Researcher: The target is the head-tail connector protein from Liquorilactobacillus, possibly one domain of it, and the binder is an antibody Fv.
Target sequence: MAVDTNTMVAELNLDDDEDNTALVASLILDSKSLILDSLGLKDDSTLSGNVLYDRCLKTVVTQFYYDRTLSTGLSAGTMLMLIHLKAQVLPDATN
Starting VH and VL, our first baseline, each chain numbered sequentially: VH: QVQLQQPGAEVVKPGASVRLSCKASGYTSTYAVFNWVKQRPGQGLEWIGNISTVFGVTNHNEKFKSKATLTADTSSSTAYMQLSSLTSDDSAVYYCARSSLLLPQLDYWGQGTTLTVSS VL: DVQMTQSPASLSVSVGETVTITCRASENILGLVAWYQQKQGKSPQLLVYAANILEAGVPSRFSGSGSGTQYSLKINSLQSEDFGSYYCQHMPLSSSTFGSGTKLEIK
Nothing here rests on a laboratory binding measurement; the structures and the effects of every change are computed predictions. How would binding to the target shift if VH took on Ser29 to Pro?

Modeller: Ser29 sits in CDR-H1, where it hydrogen-bonds to target Asp37 and packs against it. Binding would probably not shift, so the baseline stays. Pro29 still rests against Asp37 but has no hydrogen bond to it, and VL Leu32 picks up target Ala76. The kept packing may make up for the lost polar contact.

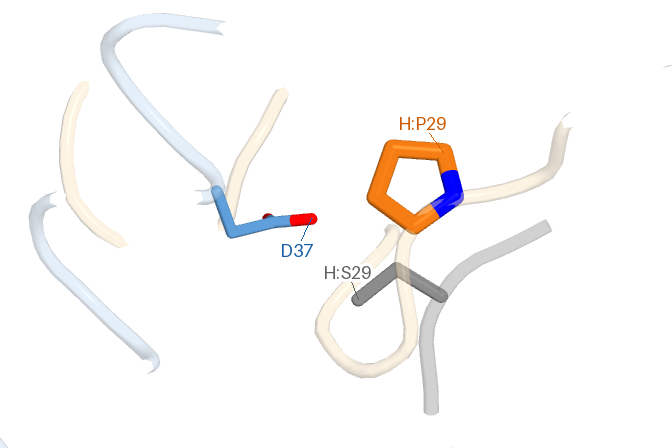
VH Ser29 to Pro beside target Asp37, with the old side chain gray, the new one orange and the target blue. Only one of the repeated predictions is pictured each time, with dashes for its possible hydrogen bonds; the text follows the consensus of the predictions, so the two can differ.

Researcher: Is binding preserved in the mutant that pairs VH Ser29 to Pro with VH Val57 to Thr?

Modeller: Val57, in CDR-H2, lies against target Ser71, and Ser29 has the Asp37 contacts just described. Yes, binding is predicted to be essentially preserved, and the baseline is unchanged. Thr57 leans on target Thr69 instead of Ser71, while Pro29 keeps its place on Asp37. VH Ser100 loses its packing on target Ser38. Val and Thr are close in size, which may be why the swap costs so little.

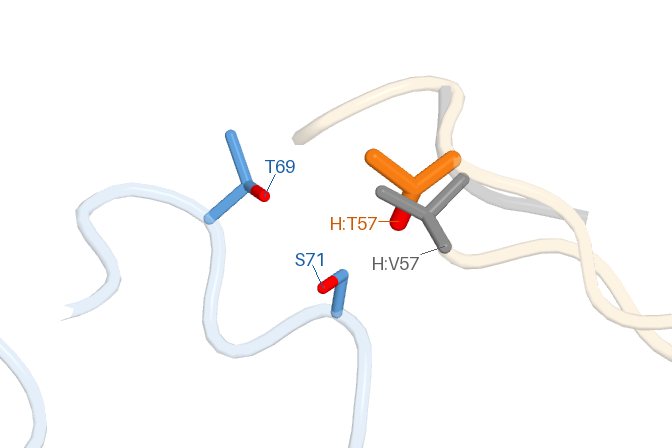
VH Val57 to Thr, with target Thr69 and Ser71.

Researcher: Describe how the mutant with VH Leu103 to Val and VL Leu54 to Tyr binds compared with the baseline.

Modeller: Leu103, in CDR-H3, packs against target Ser38, Leu82 and Ile83. Leu54, in CDR-L2, only grazes target Ala93. The model has the mutant binding just as the baseline does, so nothing is carried forward. Val103 keeps Leu82 and Ile83 but gives up Ser38, and Tyr54 makes only light contact with target Thr94 and Asn95. Val is shorter yet still greasy, which probably suits the two hydrophobic neighbors it keeps.

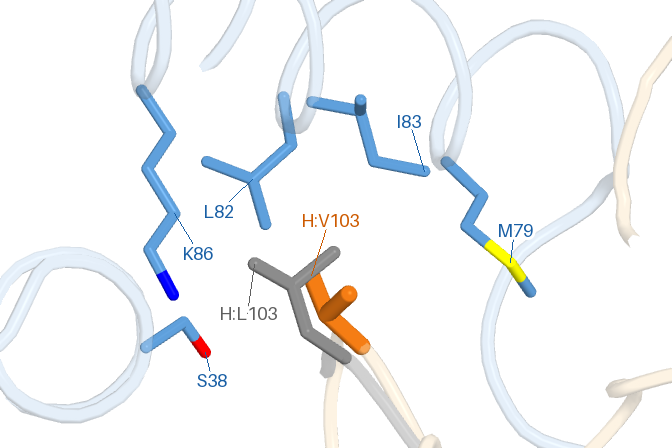
VH Leu103 to Val, near target Ser38, Met79, Leu82, Ile83 and Lys86.

Researcher: How would binding shift if VH Ser29 to Pro came together with VL Leu30 to Glu?

Modeller: Leu30, in CDR-L1, lightly touches target Ala76 and Leu80; Ser29 again starts on Asp37. Binding would probably strengthen, and this mutant becomes the new baseline. Glu30 now packs against Ala76, as does VL Leu32, while Pro29 stays on Asp37. Pro29 alone was predicted to be neutral, so the gain seems to depend on Glu30, although Glu30 has not been seen without Pro29. One added contact with a small alanine hardly explains it.

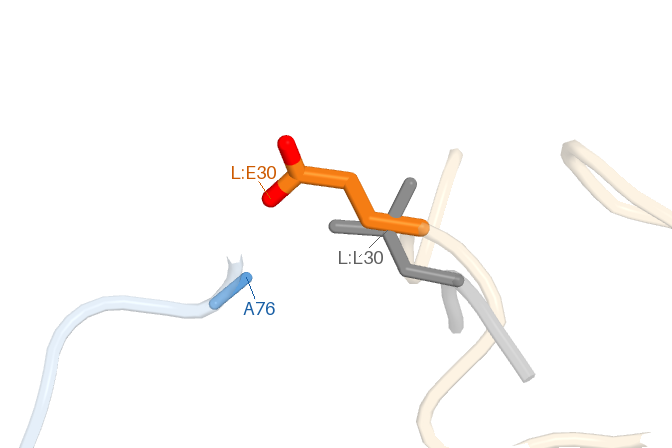
VL Leu30 to Glu beside target Ala76.

Researcher: Is binding preserved with VH Tyr31 to Phe and VH Pro104 to Arg?

Modeller: Tyr31, in CDR-H1, packs against target Ser33, Leu34 and Asp37. Pro104, in CDR-H3, covers target Met79. No, binding is predicted to be reduced, and the baseline stays. Phe31 keeps Leu34, adds Asp30 and loses Ser33 and Asp37; Arg104 only skims Met79. VH Arg98 gains a salt bridge to Asp37, evidently without making up the loss. A charged arginine may be a poor match for Met79, but the two substitutions can't be separated.

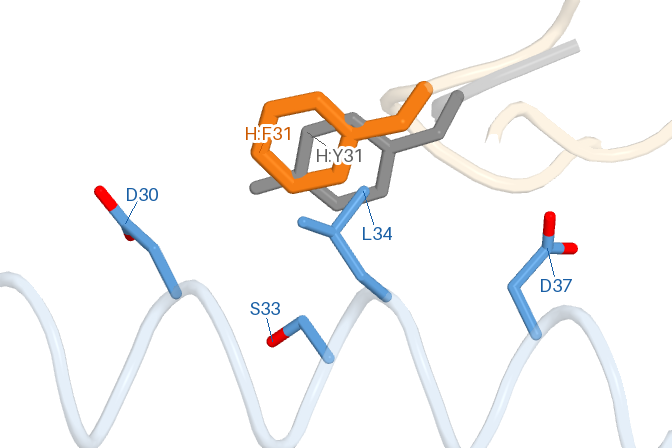
VH Tyr31 to Phe, with target Asp30, Ser33, Leu34 and Asp37.

Researcher: Describe how the VH Ser100 to Gly mutant binds compared with the baseline.

Modeller: Ser100, in CDR-H3, hydrogen-bonds to target Ser38 and packs against it. The mutant is predicted to bind just as the baseline does, so the baseline holds. Gly100, with no side chain, has no lasting contact with the target. VH Tyr31 also loses Asp37, VH Leu102 loses Val60 and VL Tyr49 loses Ile83. The contacts alone would suggest a cost, so they don't explain the result.

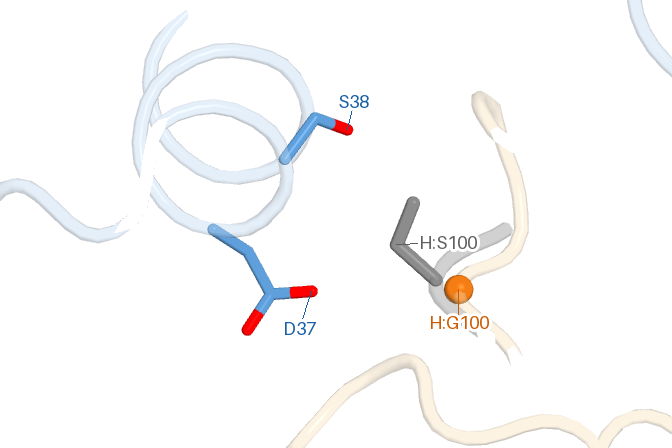
VH Ser100 to Gly, near target Asp37 and Ser38.

Researcher: How would binding shift with VH Pro29 to Lys and VH Phe55 to Leu?

Modeller: Pro29 packs against target Asp37. Phe55, in CDR-H2, sits against target Phe64 and Thr69. Binding would probably weaken, and the baseline is kept. Lys29 remains on Asp37 without a salt bridge, while Leu55 holds Thr69 but loses Phe64. Tyr31 and Leu102 in VH also drop Asp37 and Val60, respectively. Losing one aromatic ring from beside another may contribute, though this pair doesn't show which substitution matters.

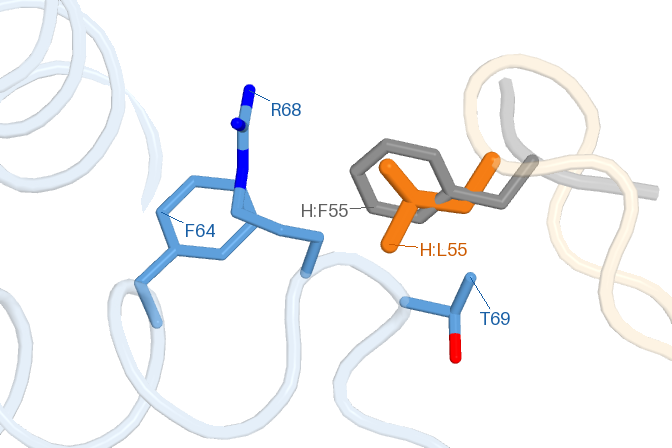
VH Phe55 to Leu, with target Phe64, Arg68 and Thr69.

Researcher: Is binding preserved with VL Asn52 to Asp and VL Ser96 to Tyr?

Modeller: Asn52 is in CDR-L2 and Ser96 in CDR-L3, and neither has a lasting contact with the target. No, it is predicted to be reduced, so neither is carried forward. Asp52 and Tyr96 don't reach the target either. The contacts offer no explanation, and the pair leaves open which substitution is responsible.

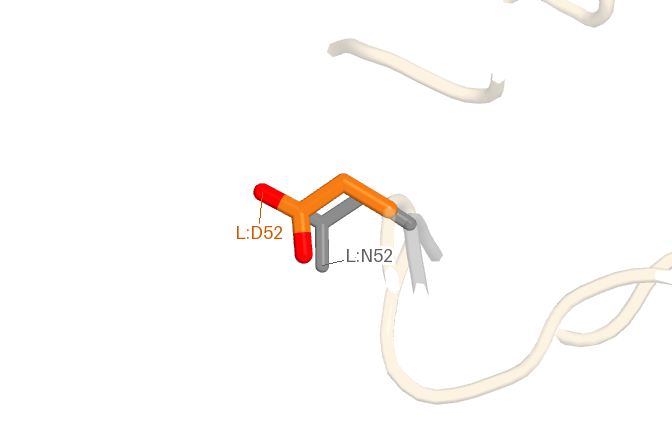
VL Asn52 to Asp, with no target residue close enough to be drawn.

Researcher: Describe how the VH Pro29 to Arg mutant binds compared with the baseline.

Modeller: Pro29 still does nothing but pack against target Asp37. The mutant is expected to bind just as the baseline does, which therefore stays. Arg29 keeps that packing and adds a salt bridge to Asp37, as opposite charges allow. Meanwhile VH Ser100 loses its hydrogen bond to target Ser38, and VH Leu102 moves onto Ser38. The gain and the loss may roughly cancel.

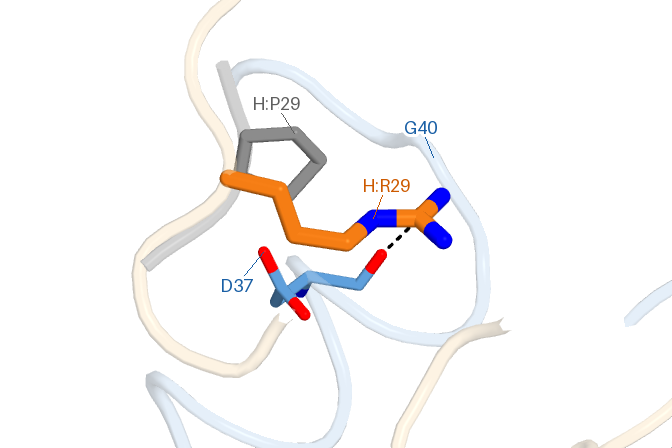
VH Pro29 to Arg, with target Asp37 and Gly40.

Researcher: How would binding shift with VH Phe55 to Val on its own?

Modeller: Phe55 packs against target Phe64 and Thr69. Binding would probably weaken, and the baseline remains. Val55 just brushes Thr69 and doesn't reach Phe64. Its side chain is much smaller and has no ring, so it probably leaves part of this surface uncovered. With no second substitution here, the predicted loss belongs to position 55.

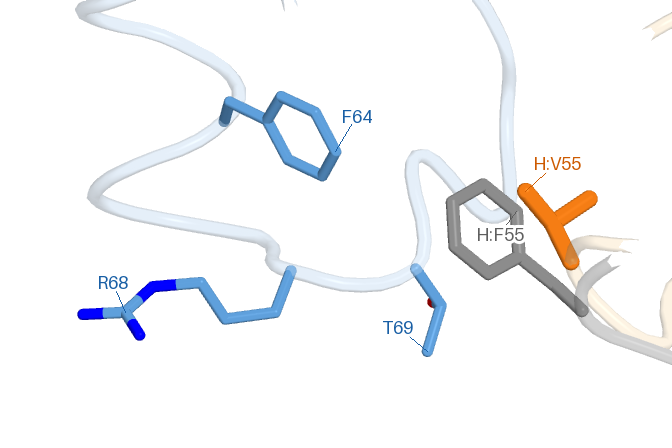
VH Phe55 to Val, with target Phe64, Arg68 and Thr69.

Researcher: Is binding preserved in the VL Ile53 to Tyr mutant?

Modeller: Ile53, in CDR-L2, touches target Ile83 only lightly. Preserved and improved, by prediction, so Tyr53 joins Pro29 and Glu30 in the new baseline. Tyr53 packs firmly against Ile83 and also reaches target Ala87. The larger aromatic side chain probably covers more of this hydrophobic patch.

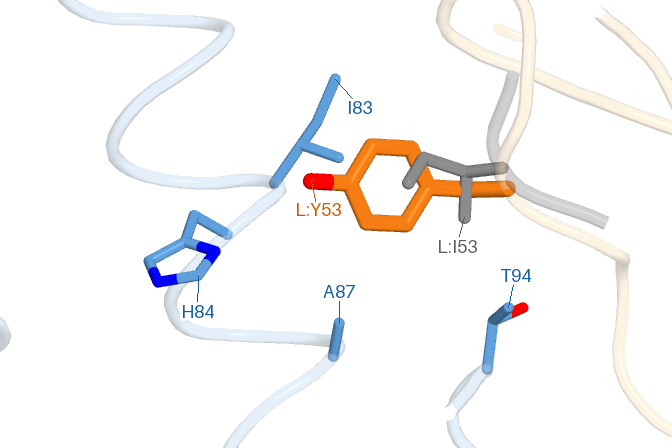
VL Ile53 to Tyr, with target Ile83, His84, Ala87 and Thr94.

Researcher: Describe how the VH Leu102 to Arg mutant binds compared with this baseline.

Modeller: Leu102, in CDR-H3, packs among target Leu34, Ile35, Val60, Leu74 and Leu82. The mutant is predicted to bind far more weakly, and the baseline stands. Arg102 keeps Leu34, Leu74 and Leu82 but loses Ile35 and Val60. The backbone of VH Thr30 gains a hydrogen bond to Asp37, while VL Ser94 loses Thr72. A positive charge among so many greasy side chains is the likely problem.

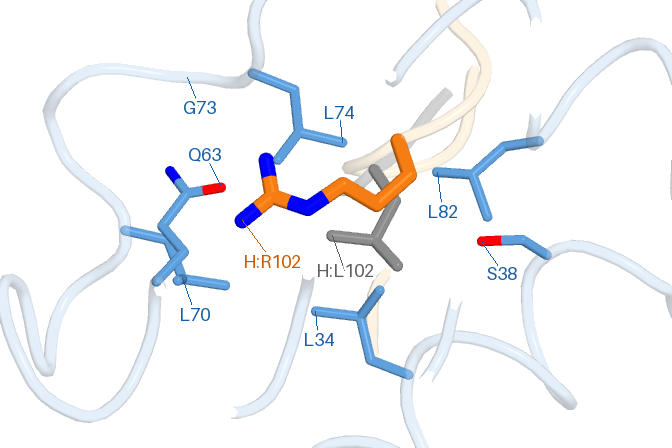
VH Leu102 to Arg, among target Leu34, Ser38, Gln63, Leu70, Gly73, Leu74 and Leu82.

Researcher: How would binding shift with VH Phe55 to Pro?

Modeller: Phe55 again starts against target Phe64 and Thr69. Binding would probably weaken, so the baseline is unchanged. Pro55 stays on Thr69 but loses Phe64. Leu, Val and Pro at this position all lose that neighbor, which fits a need for the larger aromatic side chain.

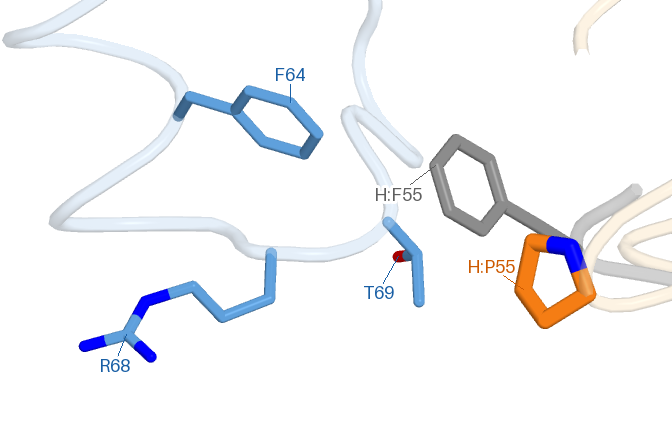
VH Phe55 to Pro, with target Phe64, Arg68 and Thr69.

Researcher: Is binding preserved with VH Val57 to Thr and VH Ser100 to Thr?

Modeller: Val57 now packs against target Thr69 and Ser71. Ser100 lies against target Asp37 and Ser38 and hydrogen-bonds to Ser38. Yes, essentially preserved, the model suggests, and the baseline stays. Thr57 keeps Thr69 and loses Ser71, while Thr100 retains every contact Ser100 had. Thr also carries a hydroxyl, which probably helps it stand in for Ser.

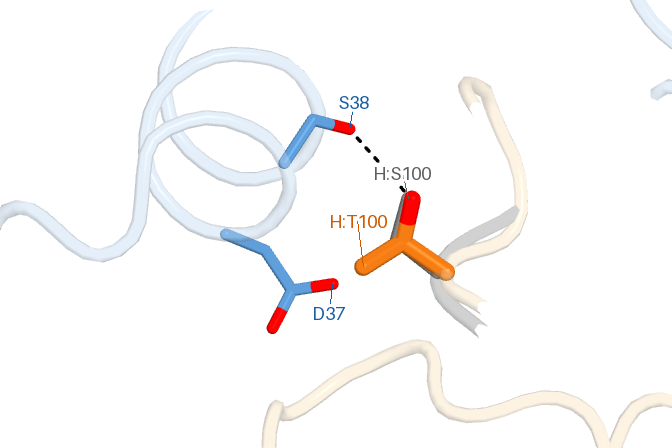
VH Ser100 to Thr, with target Asp37 and Ser38.

Researcher: Describe how the mutant with VH Leu101 to Lys and VH Leu102 to Ile binds compared with the baseline.

Modeller: Leu101, in CDR-H3, packs against target Leu34 and Leu70; Leu102 fills the greasy pocket described earlier. The mutant is predicted to bind far more weakly, so neither substitution is kept. Lys101 holds both leucines, and its side chain hydrogen-bonds to the backbone of target Thr69 and Leu70. Ile102 loses Val60 and gains Ser38. These modest changes don't account for so large a drop; a charge placed against leucines may contribute, but the two effects can't be separated.

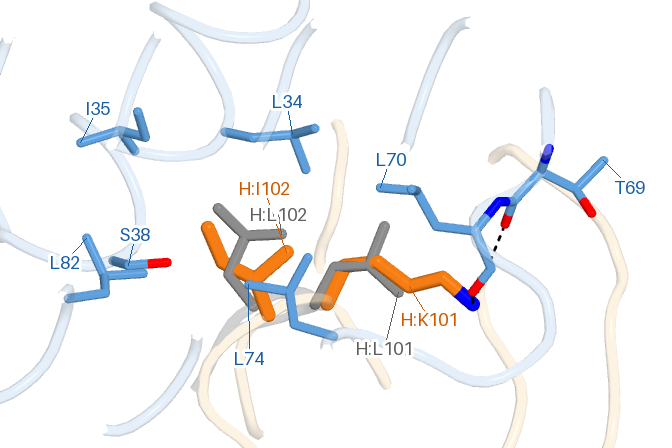
VH Leu101 to Lys and Leu102 to Ile, among target Leu34, Ile35, Ser38, Thr69, Leu70, Leu74 and Leu82.

Researcher: How would binding shift with VL Asn52 to Ser?

Modeller: Asn52 has no lasting contact with the target. Binding would probably not shift, and the baseline stays. Ser52 makes no lasting contact either, and exchanging one small polar residue for another away from the interface plausibly changes little.

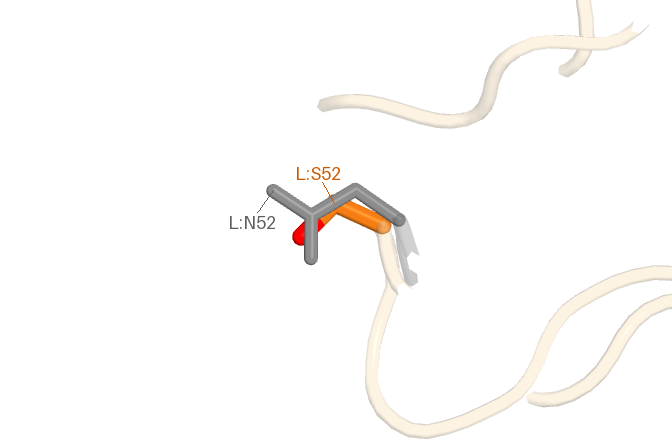
VL Asn52 to Ser, with no target residue close enough to be drawn.

Researcher: Is binding preserved with VH Val57 to Thr alone?

Modeller: Val57 packs against target Thr69 and Ser71. Yes, it is predicted to be essentially preserved, and the baseline is not replaced. Thr57 keeps Thr69 but not Ser71. The similar size of the two side chains again seems to be enough.

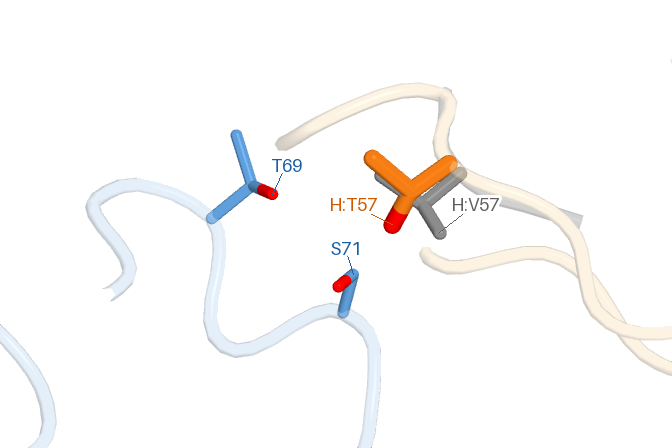
VH Val57 to Thr, with target Thr69 and Ser71.

Researcher: Which design is the overall best, then?

Modeller: It is the baseline carrying VH Ser29 to Pro, VL Leu30 to Glu and VL Ile53 to Tyr, predicted to bind far better than the starting design.
Final VH and VL: VH: QVQLQQPGAEVVKPGASVRLSCKASGYTPTYAVFNWVKQRPGQGLEWIGNISTVFGVTNHNEKFKSKATLTADTSSSTAYMQLSSLTSDDSAVYYCARSSLLLPQLDYWGQGTTLTVSS VL: DVQMTQSPASLSVSVGETVTITCRASENIEGLVAWYQQKQGKSPQLLVYAANYLEAGVPSRFSGSGSGTQYSLKINSLQSEDFGSYYCQHMPLSSSTFGSGTKLEIK

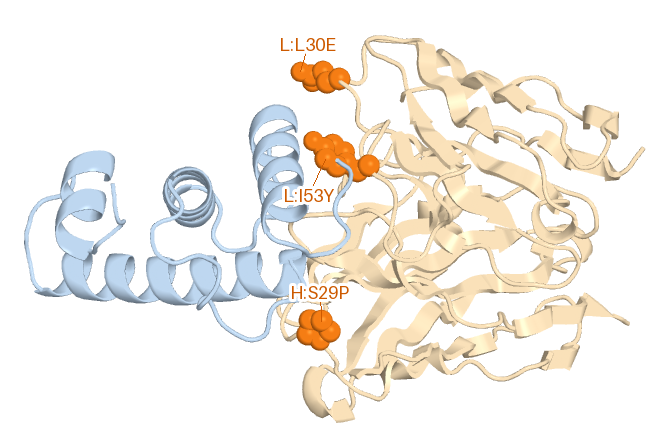
The whole final complex, target pale blue and binder pale orange, with the side chains that differ from the start as orange spheres.

Researcher: What does this target want from a binder?

Modeller: The predictions favor a greasy, uncharged side chain at VH 102, set among target Leu34, Ile35, Val60, Leu74 and Leu82. Leu serves well and Arg costs a great deal; Ile is unresolved, having appeared only with Lys101. VH 55 wants an aromatic, Phe, against target Phe64 and Thr69. VL 53 favors Tyr over Ile, against target Ile83 and Ala87. Glu at VL 30, near target Ala76, looks helpful alongside Pro29.

Other positions are forgiving. VH 29 takes Ser, Pro or Arg about equally, VH 57 takes Val or Thr, and VH 100 takes Ser, Thr or Gly. So an added or lost polar contact at the edge, even a salt bridge to target Asp37, doesn't reliably change the prediction.

What to avoid is charge in the greasy center and smaller, ring-free side chains at VH 55. Caution also suits Lys at VH 101, Phe at VH 31 with Arg at VH 104, and Asp at VL 52 with Tyr at VL 96. Each was modelled only in a losing pair, so the blame remains unassigned.